# A minibinder for a bacterial RsbW/RsbU protein, one mutant at a time

A lone phenylalanine stands out on the mostly helical site we are exploring, among a mix of charged, polar and aliphatic residues. The target is the serine/threonine-protein kinase RsbW/sigma-B regulation protein RsbU (phosphoserine phosphatase) from Rhizobiales bacterium GAS191, possibly just one domain of it.

Target sequence: MRSIKLTIRNDPADLSVLRETLDRFGAEQGIPGKALFALQVVLDEIVSNVIKYAWPEGGAHEVLVRLAADDTAVRIEVVDDGRPYDPREAPAPAQAAPGSRPRPGGVGIHMVKQLVDGFEYERVDEYNCVRLTKRCIVGARSQTEGPNDKRRA

Starting binder, 64 residues: MEEVFKAPEETQKEVIKEVEKGNFELSKTNVKDKKGNIHFAFKILLKNGKVYFLQPSEDYEPIQ

Computed backbone of the complex, before any changes:
């Protein structure tokens, strides 16, 4: 299993670094384009929610992301030291809708559940740990008929 | 095209229902910010033909 990890700031601007890193990892490992796209959507949703909600007091914090692949699956782990929050459980804690839109946990988390094969949460000590699994055949594409197999939508 | 997070609550509930059934497609599309830089955004196409952006973006326009 090949893996990389990166740490990003709790800053929405760092999402682009994460997207680029996942694209590069996917190209290097031979992750199928459909699976890679699903993982991009999912990782963006999970990490953006951490950035928005893990530290209500604000401040500078970090999010650790691990990307791993073997022949049959891609796995993502997202770790933060924010307040406990299982993204699978509730749409929004804010029935607080004082004129603003409730988030998180709405449409995005329902898409996560549809796009991945494993979606686990664990609180370990002071850390939230989210684990995502997408089953796909990794690295199997070498001399395929490329002209007819477009993943570009 | 509008962001799903800005849609009325009834629309968001409909989108969730379709997502839970698997009745959607996802794509990314190129967008341009006001400075002319090219980025991409994620969008969802529902089976009823409606299309929404999935990520918040302040100021950009779809290119195609």
């Amino acid at each position: 299993m090949r893996s990389i990890k990166l740490t990003i700031r709790n800053d929405p601007a760092d999402l682009s670094v994460l997207r680029e890193t996942l694209d590069r990892f996917g190209a290097e490992q031979g992750i199928p384009g459909k699976a890679l796209f699903a993982l991009q959507v999912v990782l963006d949703e999970i990490v953006s929610n951490v950035i928005k909600y893990a530290w209500p007091e604000g401040g500078a914090h970090e999010v650790l992301v691990r990307l791993a692949a073997d022949d049959t699956a891609v796995r993502i782990e997202v770790v933060d030291d924010g307040r406990p929050y299982d993204p699978r459980e509730a749409p929004a804690p804010a029935q607080a809708a004082p004129g603003s839109r409730p988030r998180p946990g709405g449409v995005g988390i329902h898409m996560v559940k549809q796009l991945v094969d494993g979606f686990e949460y664990e609180r370990v000590d002071e850390y939230n740990c989210v684990r995502l699994t997408k089953r796909c055949i990794v690295g199997a594409r070498s001399q395929t008929e490329g002209p007819n197999d477009k993943r570009r939508a | 095209m509008e962001e799903v997070f800005k849609a009325p609550e009834e629309t968001q509930k409909e989108v969730i229902k379709e997502v839970e059934k698997g009745n959607f497609e996802l794509s990314k599309t190129n967008v341009k910010d006001k400075k002319g830089n090219i980025h991409f955004a994620f969008k969802i196409l529902l089976k009823n033909g409606k299309v929404y952006f999935l990520q918040p973006s302040e100021d950009y326009e779809p290119i195609q």

Every structure and outcome here is computed, with each mutant's effect inferred from a predicted interface rather than measured. Mutations are always in the binder, and each mutant is made from and compared with the template, the best design so far.

## Helix, sheet and loop

Problem: The starting binder has no reliable placement on the target, so its Ile16 (helix 1) and Phe42 (strand 3) have no known partners. Would an I16T/F42V mutant outcompete it?

Solution: Plausibly not; they look evenly matched in the prediction. The mutant is just as unsettled, so we learn little about either position.

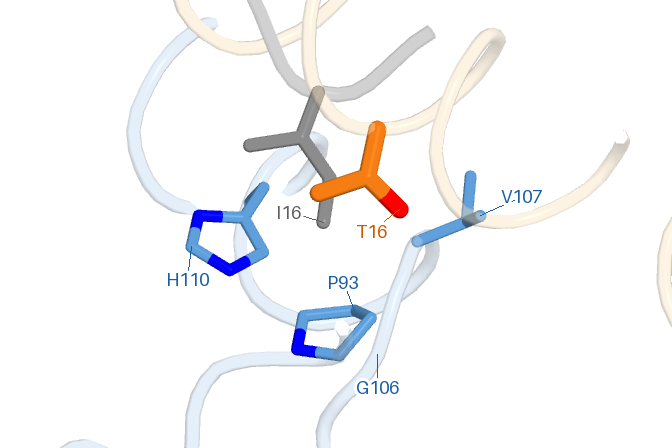
I16T near target Gly106, Val107 and His110, with the old side chain in gray, the new one in orange and target residues in blue. Throughout, dashed lines are the polar contacts of just the one model drawn; the text goes by what most predictions agree on, which may be fewer bonds.

Problem: Binder Pro56 lies in a loop, also without assignable contacts. Is binding worse or better with P56Y?

Solution: Neither; predicted binding is about unchanged. The aromatic ring brings no dependable docking, and the template stays.

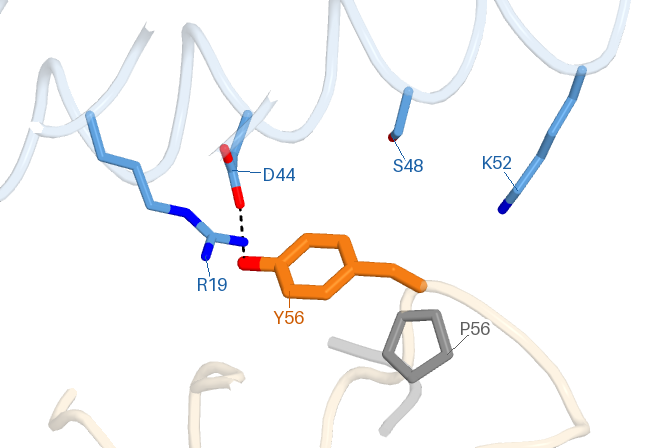
P56Y with target Arg19, Asp44, Ser48 and Lys52.

Problem: Binder Asp59, on strand 5, has no established partner either. Can you tell me whether D59L improves or worsens binding?

Solution: It improves predicted binding. The binder now settles into place, with Leu59 against target Val107. A hydrocarbon side chain probably suits that valine better than a carboxylate, which is costly to strip of water. D59L enters the template.

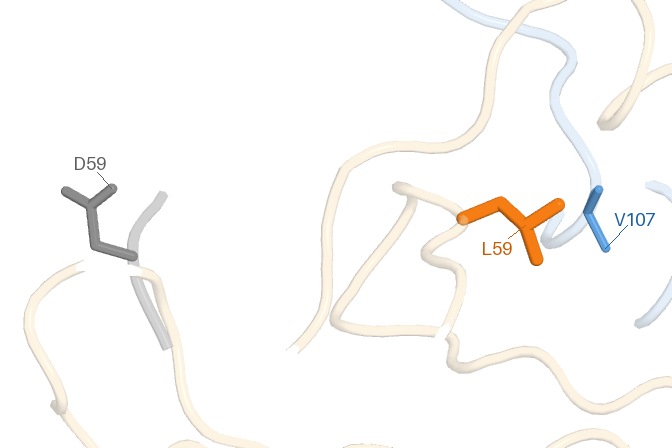
D59L beside target Val107, with the old binder laid onto the new pose.

## Around target Phe37, Val107 and Met111

Problem: Binder Phe42 now rests against target Phe37, Gln40, Val41 and Asp44, and Leu59 against target Val107. Would you expect F42W/L59Y to destabilise the complex?

Solution: Yes, it is likely destabilised, and its placement becomes uncertain. Either larger ring could crowd the interface, but we cannot tell which matters.

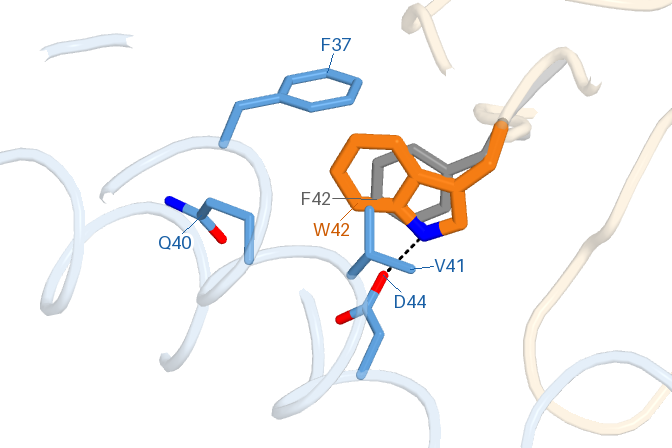
F42W with target Phe37, Gln40, Val41 and Asp44.

Problem: Binder Val15, in helix 1, touches target Val107, while Phe24, on strand 2, meets target Met111, Gln114 and Leu115. Would V15D/F24M outcompete the template?

Solution: No, it is predicted to lose, with no clear docking left. A charge beside a hydrophobic residue and the loss of a rigid ring are both plausible causes.

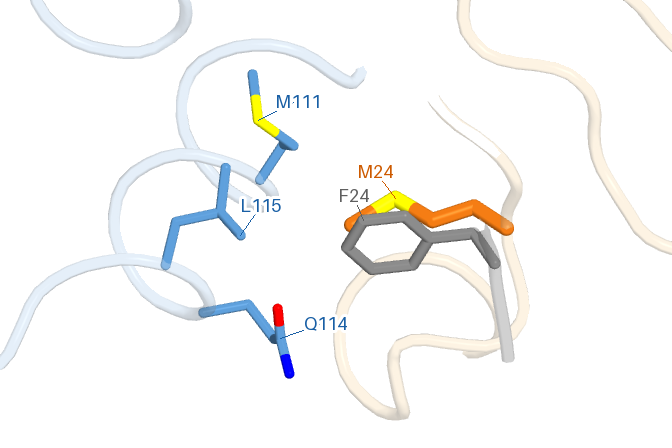
F24M with target Met111, Gln114 and Leu115.

Problem: Binder Ile16 nestles against target Gly106, Val107 and His110. Is binding worse or better with I16Y?

Solution: Worse, in the prediction, and the binder loses its defined position. Next to a glycine, a side chain comes close to the target's backbone, which may leave too little room for tyrosine.

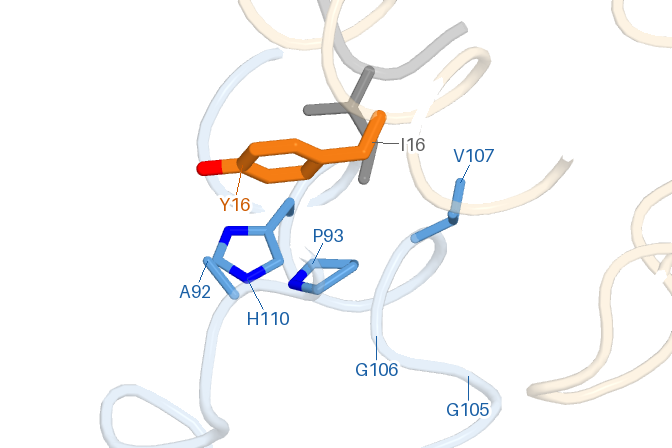
I16Y with target Gly105, Gly106, Val107 and His110.

Problem: Binder Val15 and Ile16 share target Val107, with Ile16 also reaching target Gly106 and His110. Does V15T/I16W improve or worsen binding?

Solution: It greatly worsens predicted binding, leaving no trustworthy arrangement. Tryptophan fits the crowding explanation, though threonine's hydroxyl beside a valine may add to the cost.

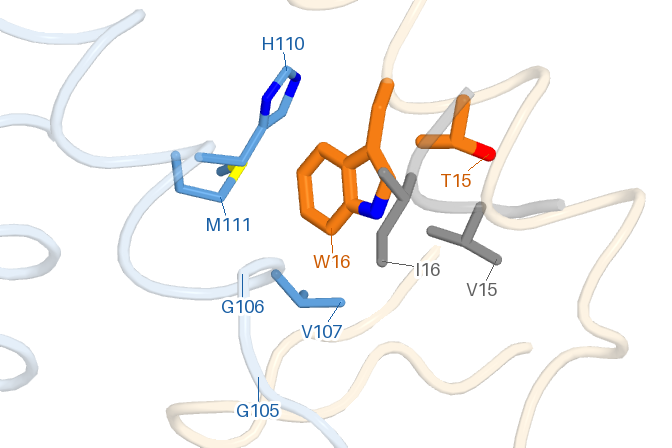
I16W and V15T with target Gly106, Val107, His110 and Met111.

Problem: Binder Ile44, on strand 3, leans on target Met111. Would you expect I44Y to destabilise the complex?

Solution: Yes, the complex is likely destabilised, and the docking is again ambiguous. Several binder side chains gather around this methionine, so a long ring with a polar tip may not fit.

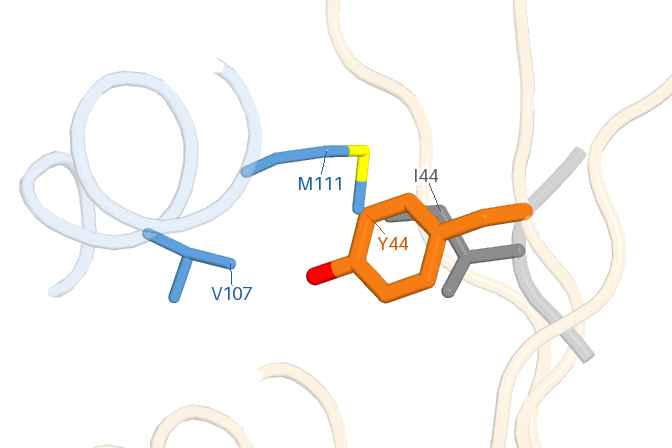
I44Y with target Val107 and Met111.

## The polar contacts and the loop

Problem: Binder Glu20, in helix 1, hydrogen-bonds to target His110 and has a backbone hydrogen bond with target Gln114. Would E20G outcompete the template?

Solution: No, plausibly it would lose; the model can no longer place it firmly. Glycine removes the histidine's partner and may also loosen the helix.

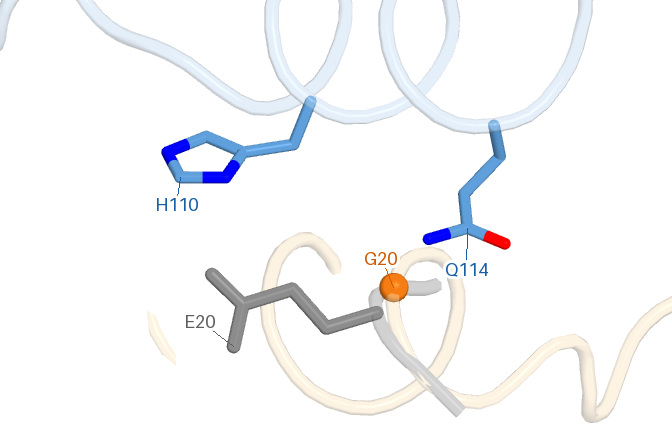
E20G with target His110 and Gln114, the mutant laid onto the earlier design's pose.

Problem: In the current template, binder Pro56 touches target Ser48 and has a backbone hydrogen bond with target Lys52. Is binding worse or better with P56D?

Solution: Predicted binding is far better. Asp56 keeps the backbone bond, and neighbouring binder Ser57 gains a hydrogen bond to target Glu45. Releasing proline's constraint may let the loop adjust, and an acid may suit the nearby lysine, although it forms no salt bridge. Tyrosine brought no gain here, but it was tried before the binder had settled. P56D is carried forward.

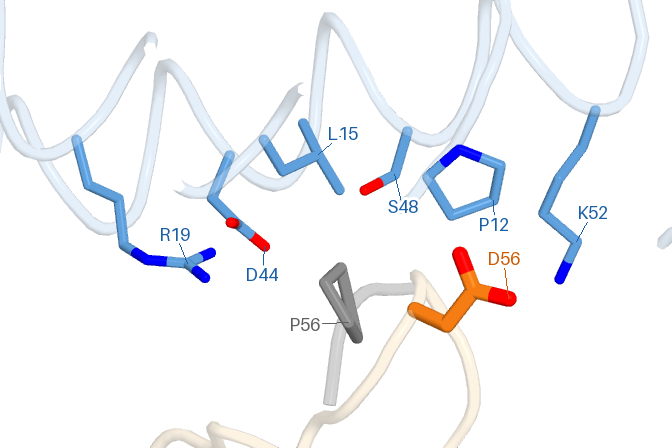
P56D with target Arg19, Asp44, Ser48 and Lys52.

Problem: Binder Glu58, on strand 5, forms salt bridges with target Lys52 and Arg103. Can you tell me whether E58F improves or worsens binding?

Solution: It worsens predicted binding. Phe58 lies against target Lys52, but that contact apparently cannot replace the charge pairing.

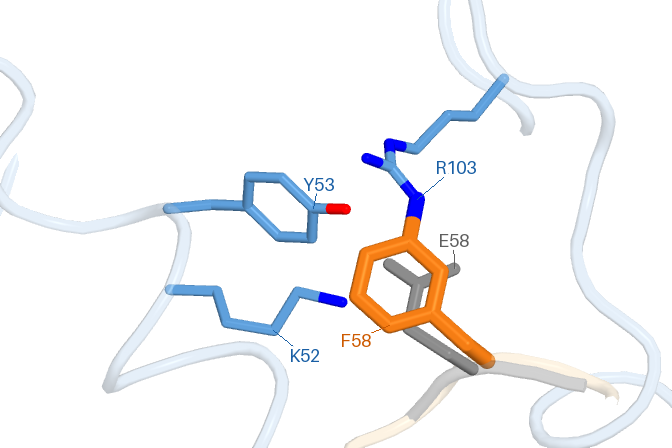
E58F with target Lys52, Tyr53 and Arg103.

Problem: Binder Glu9, in helix 1, also pairs with target Arg103. Would you expect E9K to destabilise the complex?

Solution: No, stability likely stays about the same, and the template is kept. Lys9 finds no lasting partner. The lost bridge, to an arginine in a loop, is probably exposed to water and worth little.

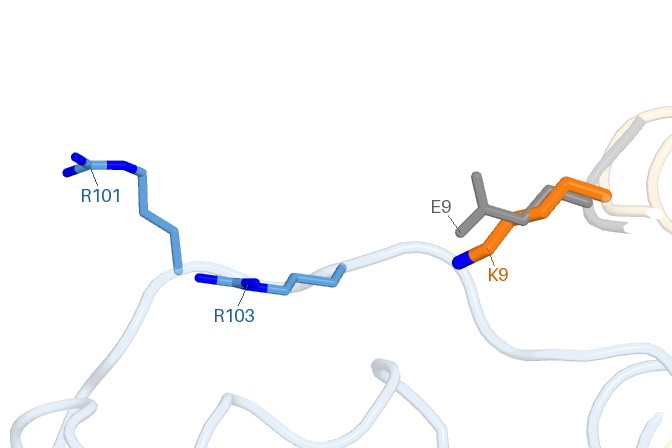
E9K with target Arg101 and Arg103.

## The strands and their neighbours

Problem: Binder Phe40, on strand 3, lies against target Arg19. Would F40L outcompete the template?

Solution: Plausibly not; they are modelled as evenly matched, so phenylalanine stays. Leu40 touches the same arginine, suggesting that this contact does not require a ring.

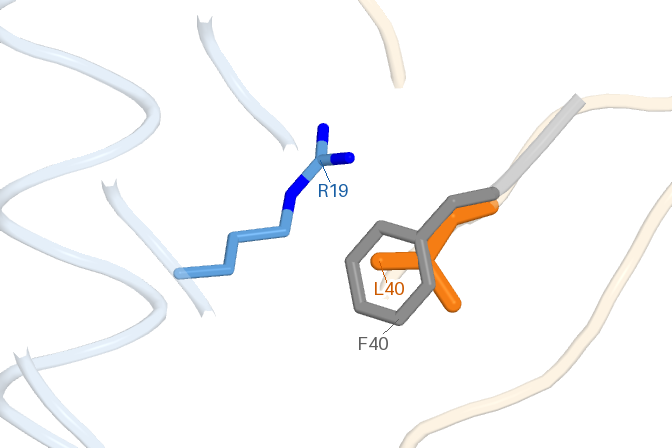
F40L beside target Arg19.

Problem: Binder Ile16 covers target Gly106, Val107 and His110, while Leu26, on strand 2, meets target Phe37, Val41 and Met111. Is binding worse or better with I16G/L26I?

Solution: Worse, by prediction. Ile26 keeps all three partners, but Gly16 only grazes target Val107 and His110, and binder Glu20 loses its hydrogen bond to that histidine. This points toward the glycine, without isolating it.

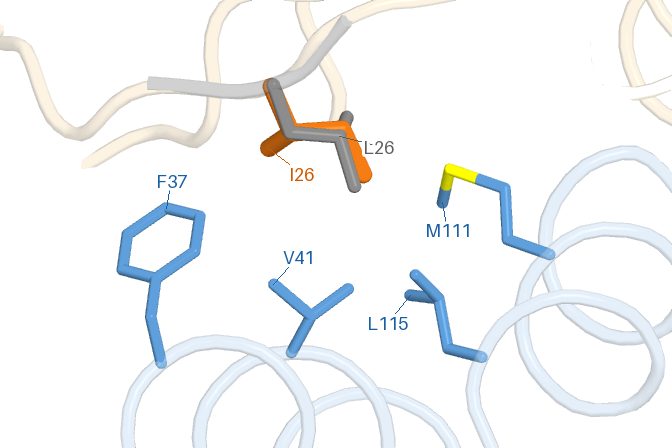
L26I with target Phe37, Val41, Met111 and Leu115.

Problem: Binder Phe42 spans target Phe37, Gln40, Val41 and Asp44. Does F42D improve or worsen binding?

Solution: It sharply worsens predicted binding. Asp42 reaches only target Val41, and a new contact between binder Leu54 and target Met111 does not compensate. A small, charged side chain probably leaves this broad patch poorly covered.

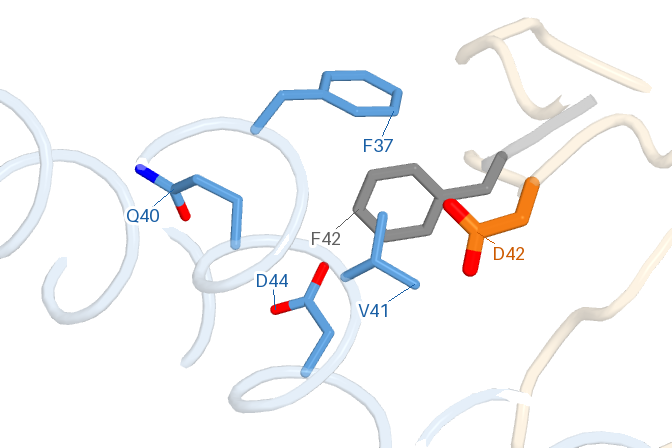
F42D with target Phe37, Gln40, Val41 and Asp44.

Problem: Would you expect F42E, a longer acid in place of the same ring with its four target partners, to destabilise the complex?

Solution: Yes, it is likely destabilised a great deal. Glu42 also keeps only target Val41, and it brings its charge close to target Asp44. Repulsion may contribute, but the lost ring contacts are what both acids share.

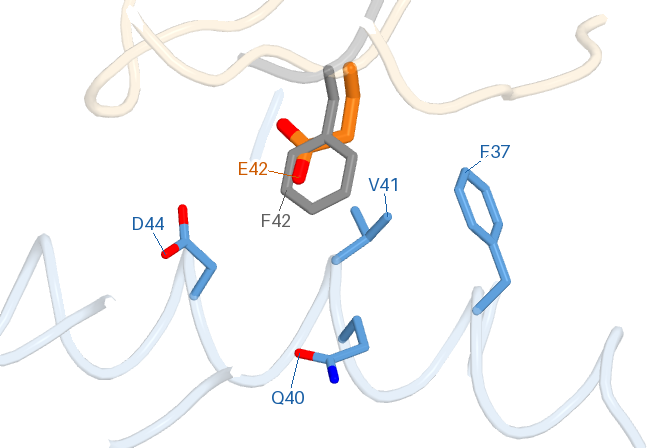
F42E with target Phe37, Gln40, Val41 and Asp44.

Problem: Binder Leu26 touches target Phe37, Val41 and Met111, and Asp56 has its backbone bond with target Lys52. Would L26V/D56E outcompete the template?

Solution: Yes, it is predicted to. Val26 gives up target Val41 but keeps the other two, while Glu56 retains the backbone bond and reaches target Pro12. The extra reach may help, or the smaller valine may ease the fit. Both mutations join the template, with the credit unresolved.

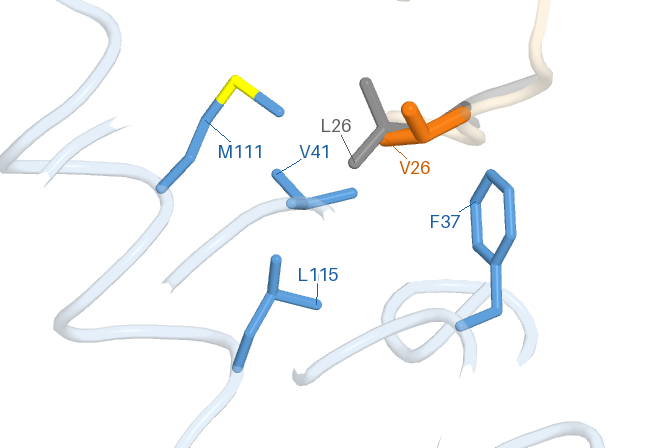
L26V with target Phe37, Val41, Met111 and Leu115.

Problem: Binder Ile16 contacts target Gly106, Val107 and His110, and the loop's Ser57 hydrogen-bonds to target Glu45 and Asn49. Is binding worse or better with I16V/S57K?

Solution: Far worse, in the prediction. Lys57 forms a salt bridge with target Glu45, keeps a hydrogen bond to Asn49 and presses against Ser48, Asn49 and Lys52. However, Val16 loses target Gly106, and binder Val26, Leu54 and Glu56 lose target Met111, Gly108 and Pro12, respectively. The long lysine may wedge the surfaces apart, though the shorter valine could share the blame.

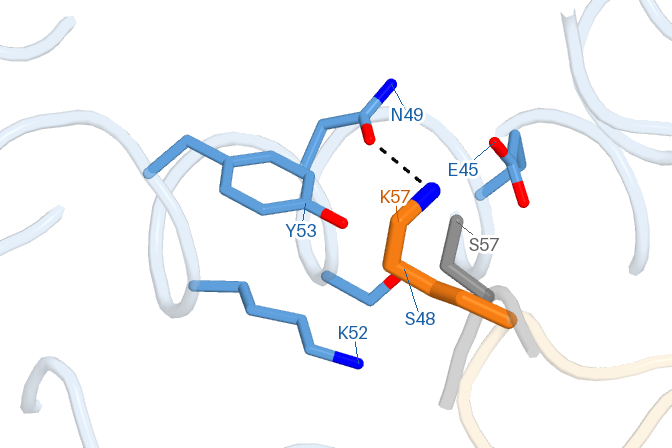
S57K with target Glu45, Ser48, Asn49 and Lys52.

## What this target wants

The best design is the L26V/D56E mutant, which differs from the start by L26V, P56E and D59L. It has a confidently modelled interface and is predicted to bind far better than the starting binder.

Final sequence: MEEVFKAPEETQKEVIKEVEKGNFEVSKTNVKDKKGNIHFAFKILLKNGKVYFLQESELYEPIQ

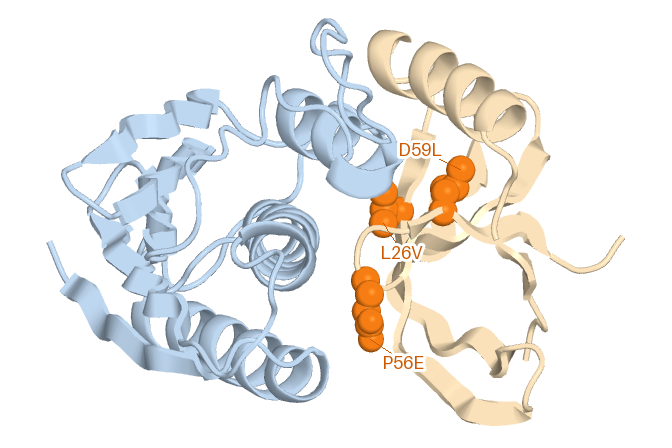
The final complex, with the target in pale blue, the binder in pale orange and side chains that differ from the start as orange spheres.

The predictions favor a closely fitted hydrophobic surface. Binder Val15, Ile16 and Leu59 surround target Val107, while binder Val19, Phe24, Val26 and Ile44 gather around target Met111. Binder Phe42 covers the patch by target Phe37. Position 40 accepts either phenylalanine or leucine.

Among the polar contacts, they favor binder Glu20 facing target His110, an acid at position 56, a small hydrogen-bonding serine at 57, and Glu58 paired with target Lys52. The charge at binder position 9 seems to matter little.

They disfavor acids at binder position 42, tyrosine at 16 or 44, glycine at 20 and phenylalanine at 58. Shrinking Ile16 or putting lysine at 57 also looks risky, although those mutations were only tried in pairs.